Scientist: The target is DNA primase from Pseudomonadota, possibly just one domain of it, and the binder is a 66-residue minibinder.
Target sequence: MIPSDFIDDLLAKTDIVDIIDERVPLKKSGANYMACCPFHKEKTPSFSVSPSKQFYHCFSCGAHGSAIGFLMEQQGMSFPDAVQYLADRAGMTVPHEKGRMEAPEIRAERKKNSKRWKKPCKPAPIFTATSSKSTRPHANTSTDAA
Starting binder sequence: SERERIAEEIESTIEAIIEKLRMVRERIRRGRREGDMERMARDVATMISFILADMELLLENLERLQ

Co-folded model of the target and the binder:
Amino acid sequence: MIPSDFIDDLLAKTDIVDIIDERVPLKKSGANYMACCPFHKEKTPSFSVSPSKQFYHCFSCGAHGSAIGFLMEQQGMSFPDAVQYLADRAGMTVPHEKGRMEAPEIRAERKKNSKRWKKPCKPAPIFTATSSKSTRPHANTSTDAA
Amino acid sequence: SERERIAEEIESTIEAIIEKLRMVRERIRRGRREGDMERMARDVATMISFILADMELLLENLERLQ
């Protein structure tokens, strides 16, 4: 279990622009940064990152969140993995409470964090060759030599 | 010069605002067609907050030219 005040401190020491720019090339545009959204396909940039709010929002599909949310949604990291990754970058040690009182305190923290980075818009899935979600294509790889 | 560079930044910020406003207008039109007014209002409010940051940058740069 990770305390909520650690999460707040971690995000205060993290620059979302740096985190996102390493994965999605950002271009400065006014007071913000812009790119084509990594969560849906487009050719016109609509993905905006605010350095002052430390928050991203896609003007087209509505994907939004914090640096932790971005790592979870774009990179497929679990919440603990995203926190560990950012803590390592910031030179911080992730505290581990020894597992009492976890139900009510964890639930409250999860609601706050879930609200900040949770969004109904989803990126296009990156399919593995054996993804069960897309097993309906019996097309057998279009057997013609084409 | 520094003053010319500031003027260029002002113009590029205006272009950023124009493009964001176009996206806001399209989002509003979509919300009206689909009837999802509450979600549209939340999305547009967030979009406007990004534009307000651009507007603040414009004012700061205009002050630097004075």

Colleague: Every structure and binding outcome we discuss comes from a structure prediction model, not from a measurement.

Scientist: Answer with up, down, or flat: how does the D43→E variant affect binding?

Colleague: Flat, in the predictions, so the starting design stays the current lead. D43 sits on the binder's helix 2, at the edge of the interface, where it just reaches the target's H57. E43 makes similarly light contact with target H57 and G62. The mutation keeps the negative charge and adds only a little length, which probably explains why so little changes.

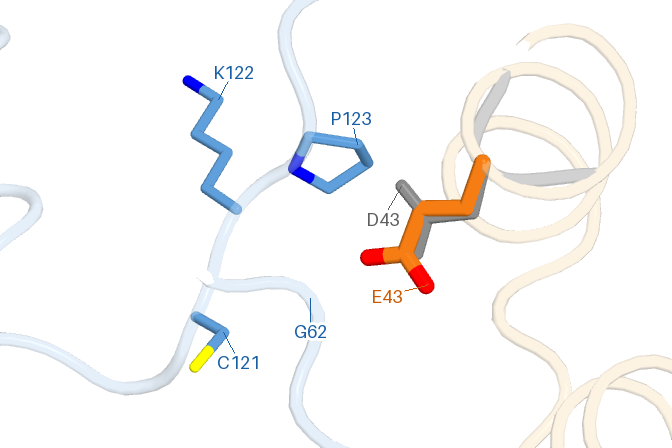
Close-up of D43→E, with the old side chain in gray, the new one in orange and target residues G62, C121, K122 and P123 in blue. Only one of the repeated predictions is pictured each time, with dashes for its possible hydrogen bonds; the text goes by what most predictions agree on, which may be fewer bonds.

Scientist: Say whether R30→Q, R39→S, A53→L and L57→V together raise binding.

Colleague: They don't; predicted binding drops by a large margin, and the lead is unchanged. In the lead, R30 on helix 1 hydrogen-bonds to the backbone of target S60. On helix 2, L57 packs against target G30 and A31, A53 lightly meets A31 and N32, and R39 has no steady contact. The model finds no reliable placement for this variant, so its new contacts can't be read. Valine is smaller than leucine and may fill the space by G30 and A31 less well, but four mutations arrive together and none can be singled out.

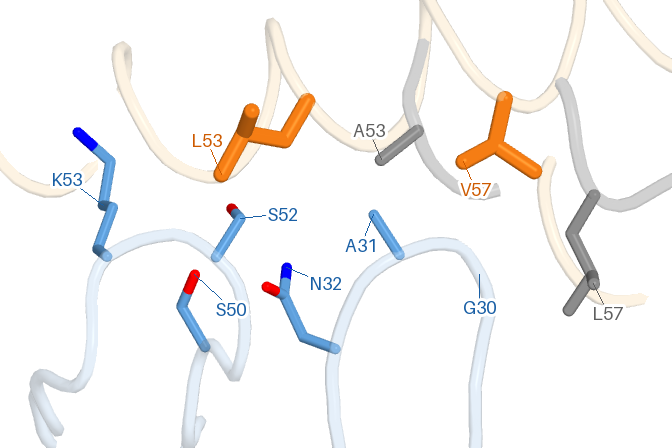
Close-up of A53→L and L57→V near target residues G30, A31, N32, S50, S52 and K53.

Scientist: Explain how E19→D, M23→V, D43→Y and D54→P, made together, change binding to the target.

Colleague: They erode it badly, as modelled, and the lead stays. D54, on helix 2, hydrogen-bonds to target N32 and to the backbone of A31. M23, on helix 1, packs against target S46 and F59, while E19 and D43 only graze T44 and H57. Again no trustworthy pose emerges. Proline has no polar side chain to replace D54's hydrogen bonds, a plausible contributor, though the variant doesn't isolate it.

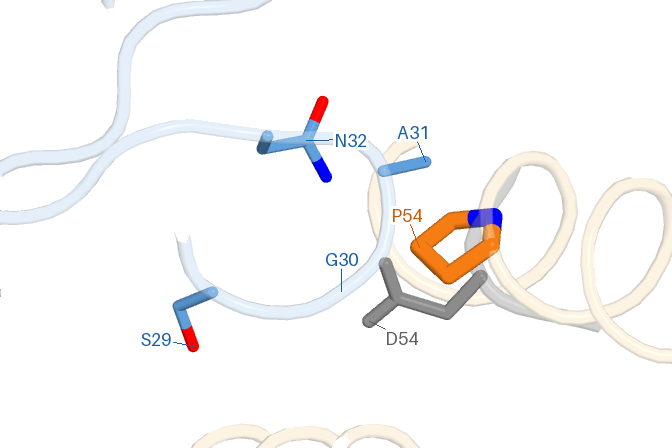
Close-up of D54→P near target residues S29, G30, A31 and N32.

Scientist: Could K20→Q, M23→N, S49→A and F50→Y together weaken the interaction with the target?

Colleague: Yes, severely, according to the predictions; the lead stands. F50 is the hub of helix 2: its side chain packs among target N32, S48, V49, S50, H57 and F59, and its backbone hydrogen-bonds to N32. K20 and M23, on helix 1, both pack on target F59, and S49 lightly touches K53. The model can't place the variant with confidence. Tyrosine keeps the aromatic ring but adds a polar group, and M23→N puts a polar side chain where a greasy one packed. Either could hurt; the predictions don't separate them.

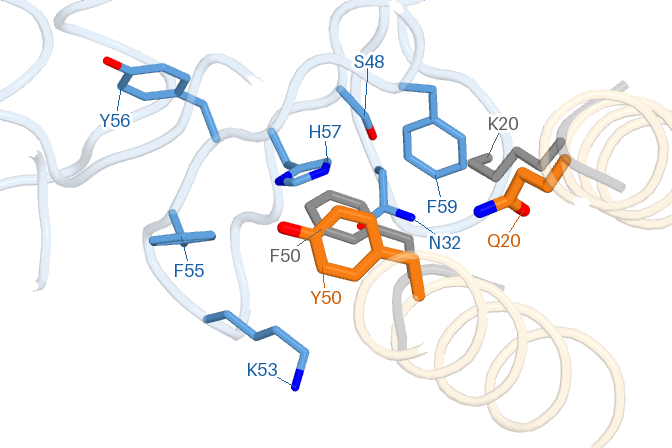
Close-up of F50→Y and K20→Q near target residues N32, S48, K53, F55, Y56, H57 and F59.

Scientist: Answer with up, down, or flat: how does the R39→Y variant affect binding?

Colleague: Flat, as computed, with no change of lead. R39 lies near the start of helix 2 and has no lasting contact with the target; neither does Y39. With nothing gained or lost there, a neutral result makes sense.

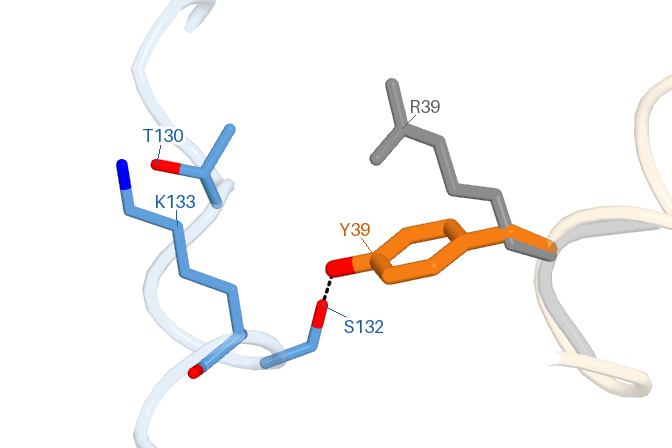
Close-up of R39→Y near target residues T130, S132 and K133.

Scientist: Say whether A53→E raises binding.

Colleague: It does, by a large predicted margin, and this variant becomes the current lead. The old A53, on helix 2, only grazed target A31 and N32. E53 forms a salt bridge with target K53, packs on it, and hydrogen-bonds to S50 and S52. Nearby, the binder's S49 gains a backbone hydrogen bond to K53 and F50 now packs on K53, while D54 loses its hydrogen bond to N32. The likely reason is charge: a negative side chain now meets a positive one.

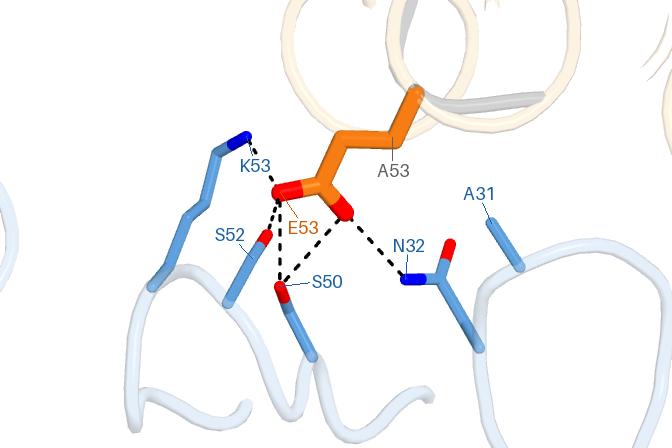
Close-up of A53→E near target residues A31, N32, S50, S52 and K53.

Scientist: Explain how E26→R changes binding to the target.

Colleague: It leaves predicted binding about as it was, so the lead with E53 carries on. E26 is on helix 1 with no steady target contact, and R26 finds none either. Even reversing the charge seems to matter little where the side chain meets nothing.

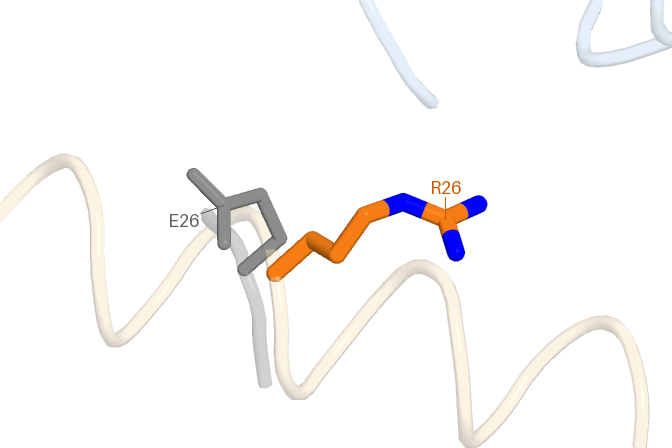
Close-up of E26→R, with no target residue close enough to be drawn.

Scientist: Could R30→A, M47→G, F50→N and E53→W together weaken the interaction with the target?

Colleague: Yes, very strongly in the model, and the lead holds. The pose shifts. A30 loses the hydrogen bond to the backbone of target S60. G47 keeps only a faint touch on F59, where M47 packed on H57 and F59. N50 is left with light contact to N32, S48 and F59, and W53 merely brushes K53, without the salt bridge. Tryptophan carries no charge to pair with that lysine, a likely part of the loss, but the four mutations share the blame.

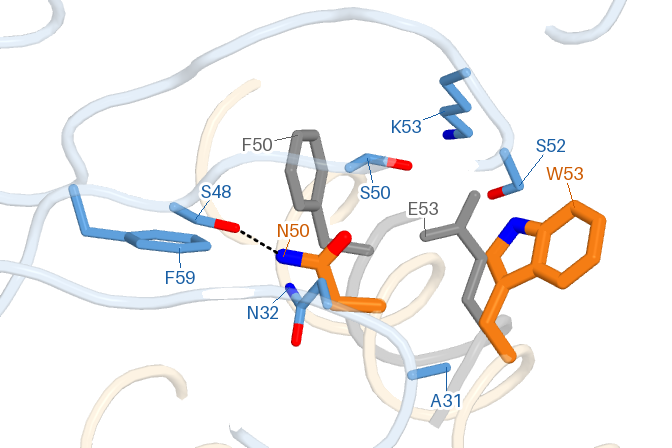
Close-up of F50→N and E53→W near target residues A31, N32, S48, S50, S52, K53 and F59.

Scientist: Answer with up, down, or flat: how does the variant with R22→K, M23→L, R27→S and M47→Q affect binding?

Colleague: Up, a clear predicted gain, and it becomes the current lead. On helix 1, L23 packs on target S46 and F59 just as M23 did, S27 gains a hydrogen bond to the backbone of F59, and K22 is as free of contact as R22 was. On helix 2, Q47 still packs on target H57 and F59 and adds hydrogen bonds to H57 and to the backbone of F59. Polar side chains able to hydrogen-bond may account for the gain, though it belongs to the group rather than to any one mutation.

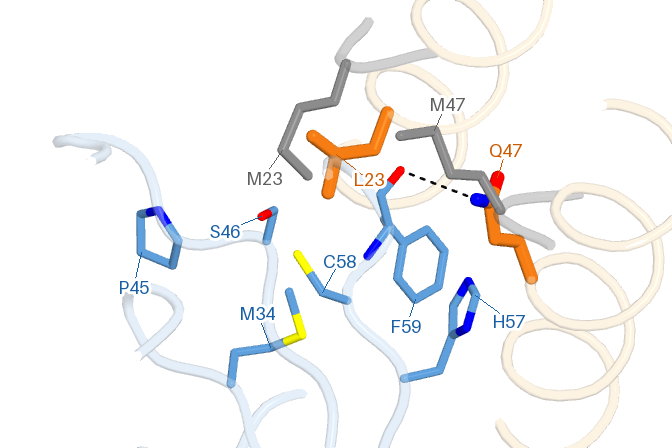
Close-up of M23→L and M47→Q near target residues M34, P45, S46, H57, C58 and F59.

Scientist: Say whether R30→H, F50→M, E53→I and D54→L together raise binding.

Colleague: They don't; they lower it greatly in the predictions, and the lead stays. At stake are R30's contacts with target S60, F50's broad packing, E53's salt bridge with K53 and D54's hydrogen bond to the backbone of A31. The model offers no dependable pose to show what replaces them. Isoleucine and leucine can supply neither charge nor side-chain hydrogen bonds, which may be why, but the effects can't be untangled.

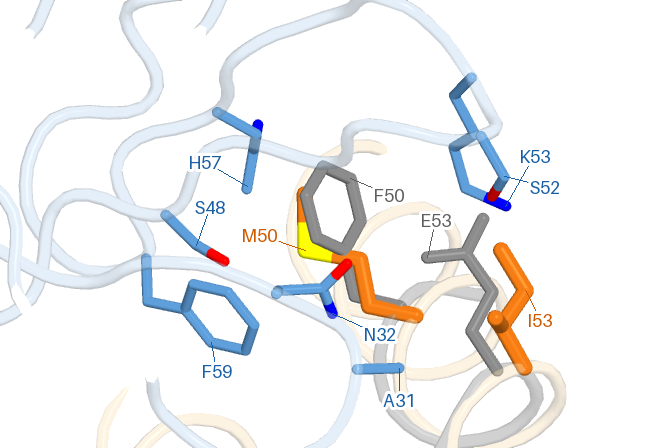
Close-up of F50→M and E53→I near target residues A31, N32, S48, S52, K53, H57 and F59.

Scientist: Explain how F50→Q changes binding to the target.

Colleague: It erodes predicted binding drastically, and here one mutation is responsible. The lead is kept. Q50 packs only on target N32 and hydrogen-bonds to S48, losing F50's contacts with V49, S50, K53, F55, H57 and F59. Binder residues K20 and L23 also lose their packing on F59, and T13 loses G30. New hydrogen bonds from K20, R39 and D43 don't compensate. Glutamine is polar and lacks the aromatic ring, so it probably can't anchor this patch.

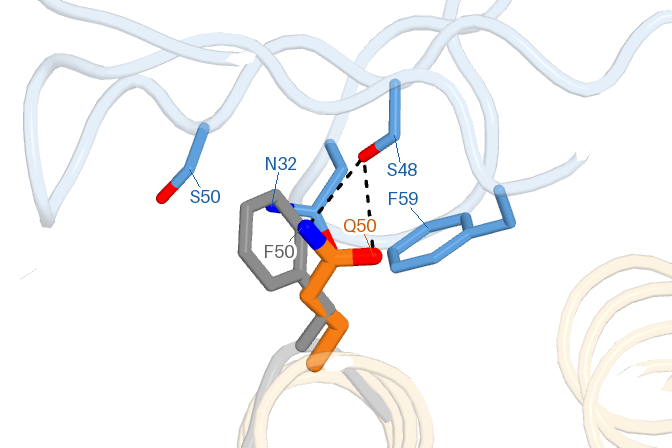
Close-up of F50→Q near target residues N32, S48, S50 and F59.

Scientist: Could T13→D, L23→F, D54→E and L57→I together weaken the interaction with the target?

Colleague: Yes, by a wide margin as modelled; the lead remains. T13 packs on target G30, L23 on S46 and F59, and L57 on G30 and A31, while D54 hydrogen-bonds to the backbone of A31. No pose is firm enough to compare. Phenylalanine is bulkier than leucine and may crowd its site, but that is only one candidate among four.

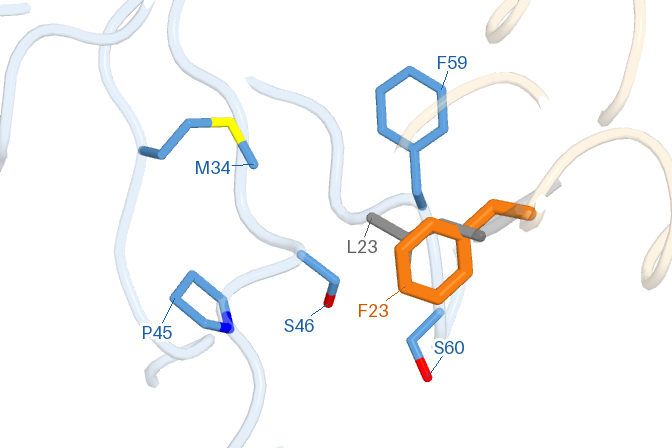
Close-up of L23→F near target residues M34, P45, S46, F59 and S60.

Scientist: Answer with up, down, or flat: how does the variant with K20→R, R42→W, Q47→L and E53→D affect binding?

Colleague: Down, heavily, in the predictions, so the lead is unchanged. The pose shifts. R20 keeps the hydrogen bond to the backbone of target S29 but loses K20's packing on F59. L47 loses Q47's hydrogen bonds, and L23 lets go of S46 and F59. D53 keeps the salt bridge with K53 but not the packing or the hydrogen bond to S50, perhaps because aspartate is shorter. W42 does gain packing on H57 and H64, without rescuing the group.

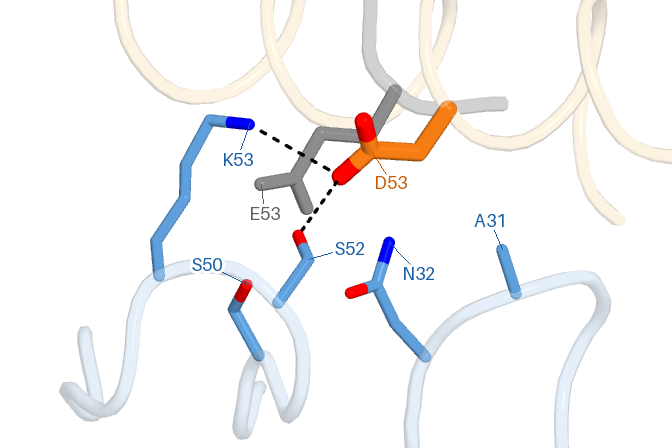
Close-up of E53→D near target residues A31, N32, S50, S52 and K53.

Scientist: Say whether K20→Y raises binding.

Colleague: It doesn't; it lowers it sharply, as computed, and the lead stays. Y20 loses K20's hydrogen bond to the backbone of target S29, yet still packs on F59, adds M34 and S48, and hydrogen-bonds to S48. The contacts alone don't explain so large a drop. Losing the lysine's positive charge may contribute.

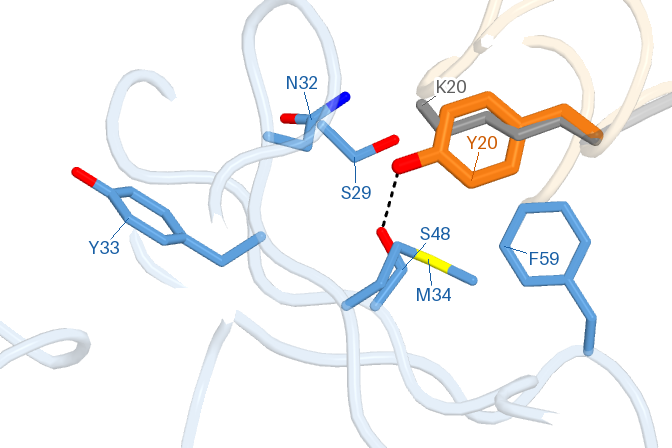
Close-up of K20→Y near target residues S29, N32, Y33, M34, S48 and F59.

Scientist: Explain how D54→E changes binding to the target.

Colleague: It weakens it, plainly but not drastically, in the model; the lead is retained. E54 keeps the hydrogen bond to the backbone of target A31 and even packs on G30 and A31. However, the neighbouring F50 loses its backbone hydrogen bond to N32. The charge is the same, so glutamate's extra length is the likelier culprit.

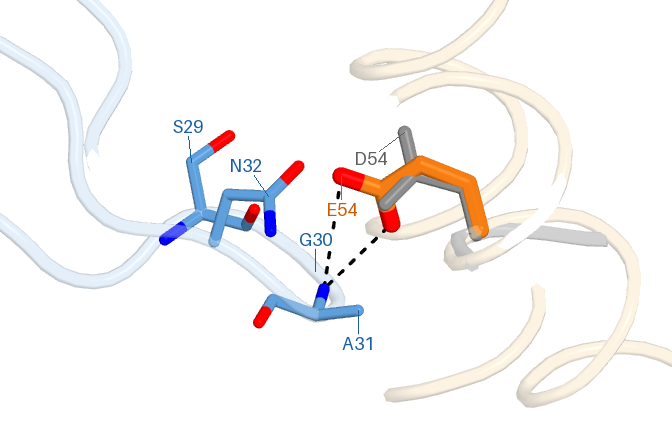
Close-up of D54→E near target residues S29, G30, A31 and N32.

Scientist: Could S27→N, D43→I, Q47→H and E53→I together weaken the interaction with the target?

Colleague: Yes, profoundly, by the predictions, and the lead is not replaced. S27 and Q47 hydrogen-bond to the target around F59, D43 packs on H57, and E53 holds K53. The variant has no pose worth reading. I53 can't form a salt bridge, a reasonable suspect, though three other mutations came with it.

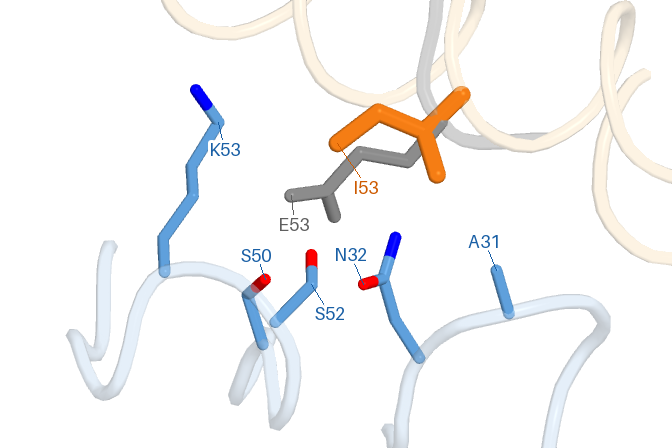
Close-up of E53→I near target residues A31, N32, S50, S52 and K53.

Scientist: So which design finishes as the overall best?

Colleague: The one with A53→E plus R22→K, M23→L, R27→S and M47→Q, predicted to bind far better than the start.
Final binder sequence: SERERIAEEIESTIEAIIEKLKLVRESIRRGRREGDMERMARDVATQISFILEDMELLLENLERLQ

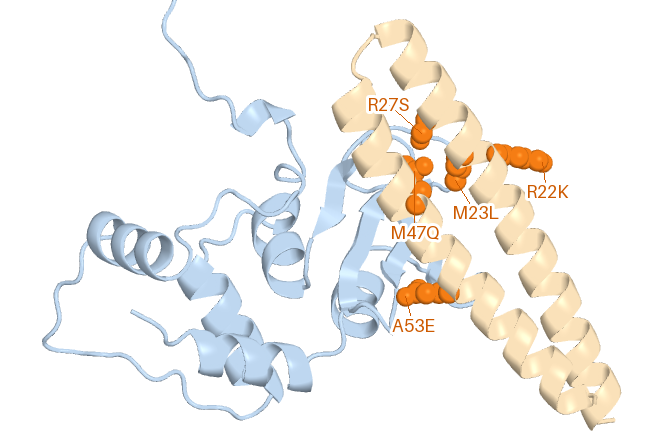
The whole final complex, with the target in pale blue, the binder in pale orange and the side chains that differ from the start as orange spheres.

Scientist: What does this target want from a binder?

Colleague: The predictions favor phenylalanine at binder position 50, packed among target N32, S48, V49, S50, K53, F55, H57 and F59. Glutamine alone fails there, and tyrosine, asparagine and methionine appear only in losing groups. At 53 they favor glutamate, to pair with target K53; that gain is isolated, while the cases against aspartate, tryptophan and isoleucine are not. Keep lysine at 20, since tyrosine alone is costly, and aspartate at 54, since even glutamate costs something.

Support is softer elsewhere. Leucine at 23, serine at 27 and glutamine at 47 suit the area around target F59 and H57, but they improved the design as a group. R30 by S60, and T13 and L57 by G30 and A31, were changed only in losing groups, so keeping them is the cautious choice. Avoid giving up the charge at 53 or the aromatic ring at 50. Positions 26 and 39, with no steady contacts, tolerated the single mutations tried, as did 43 at the edge, so they look like freer places to vary.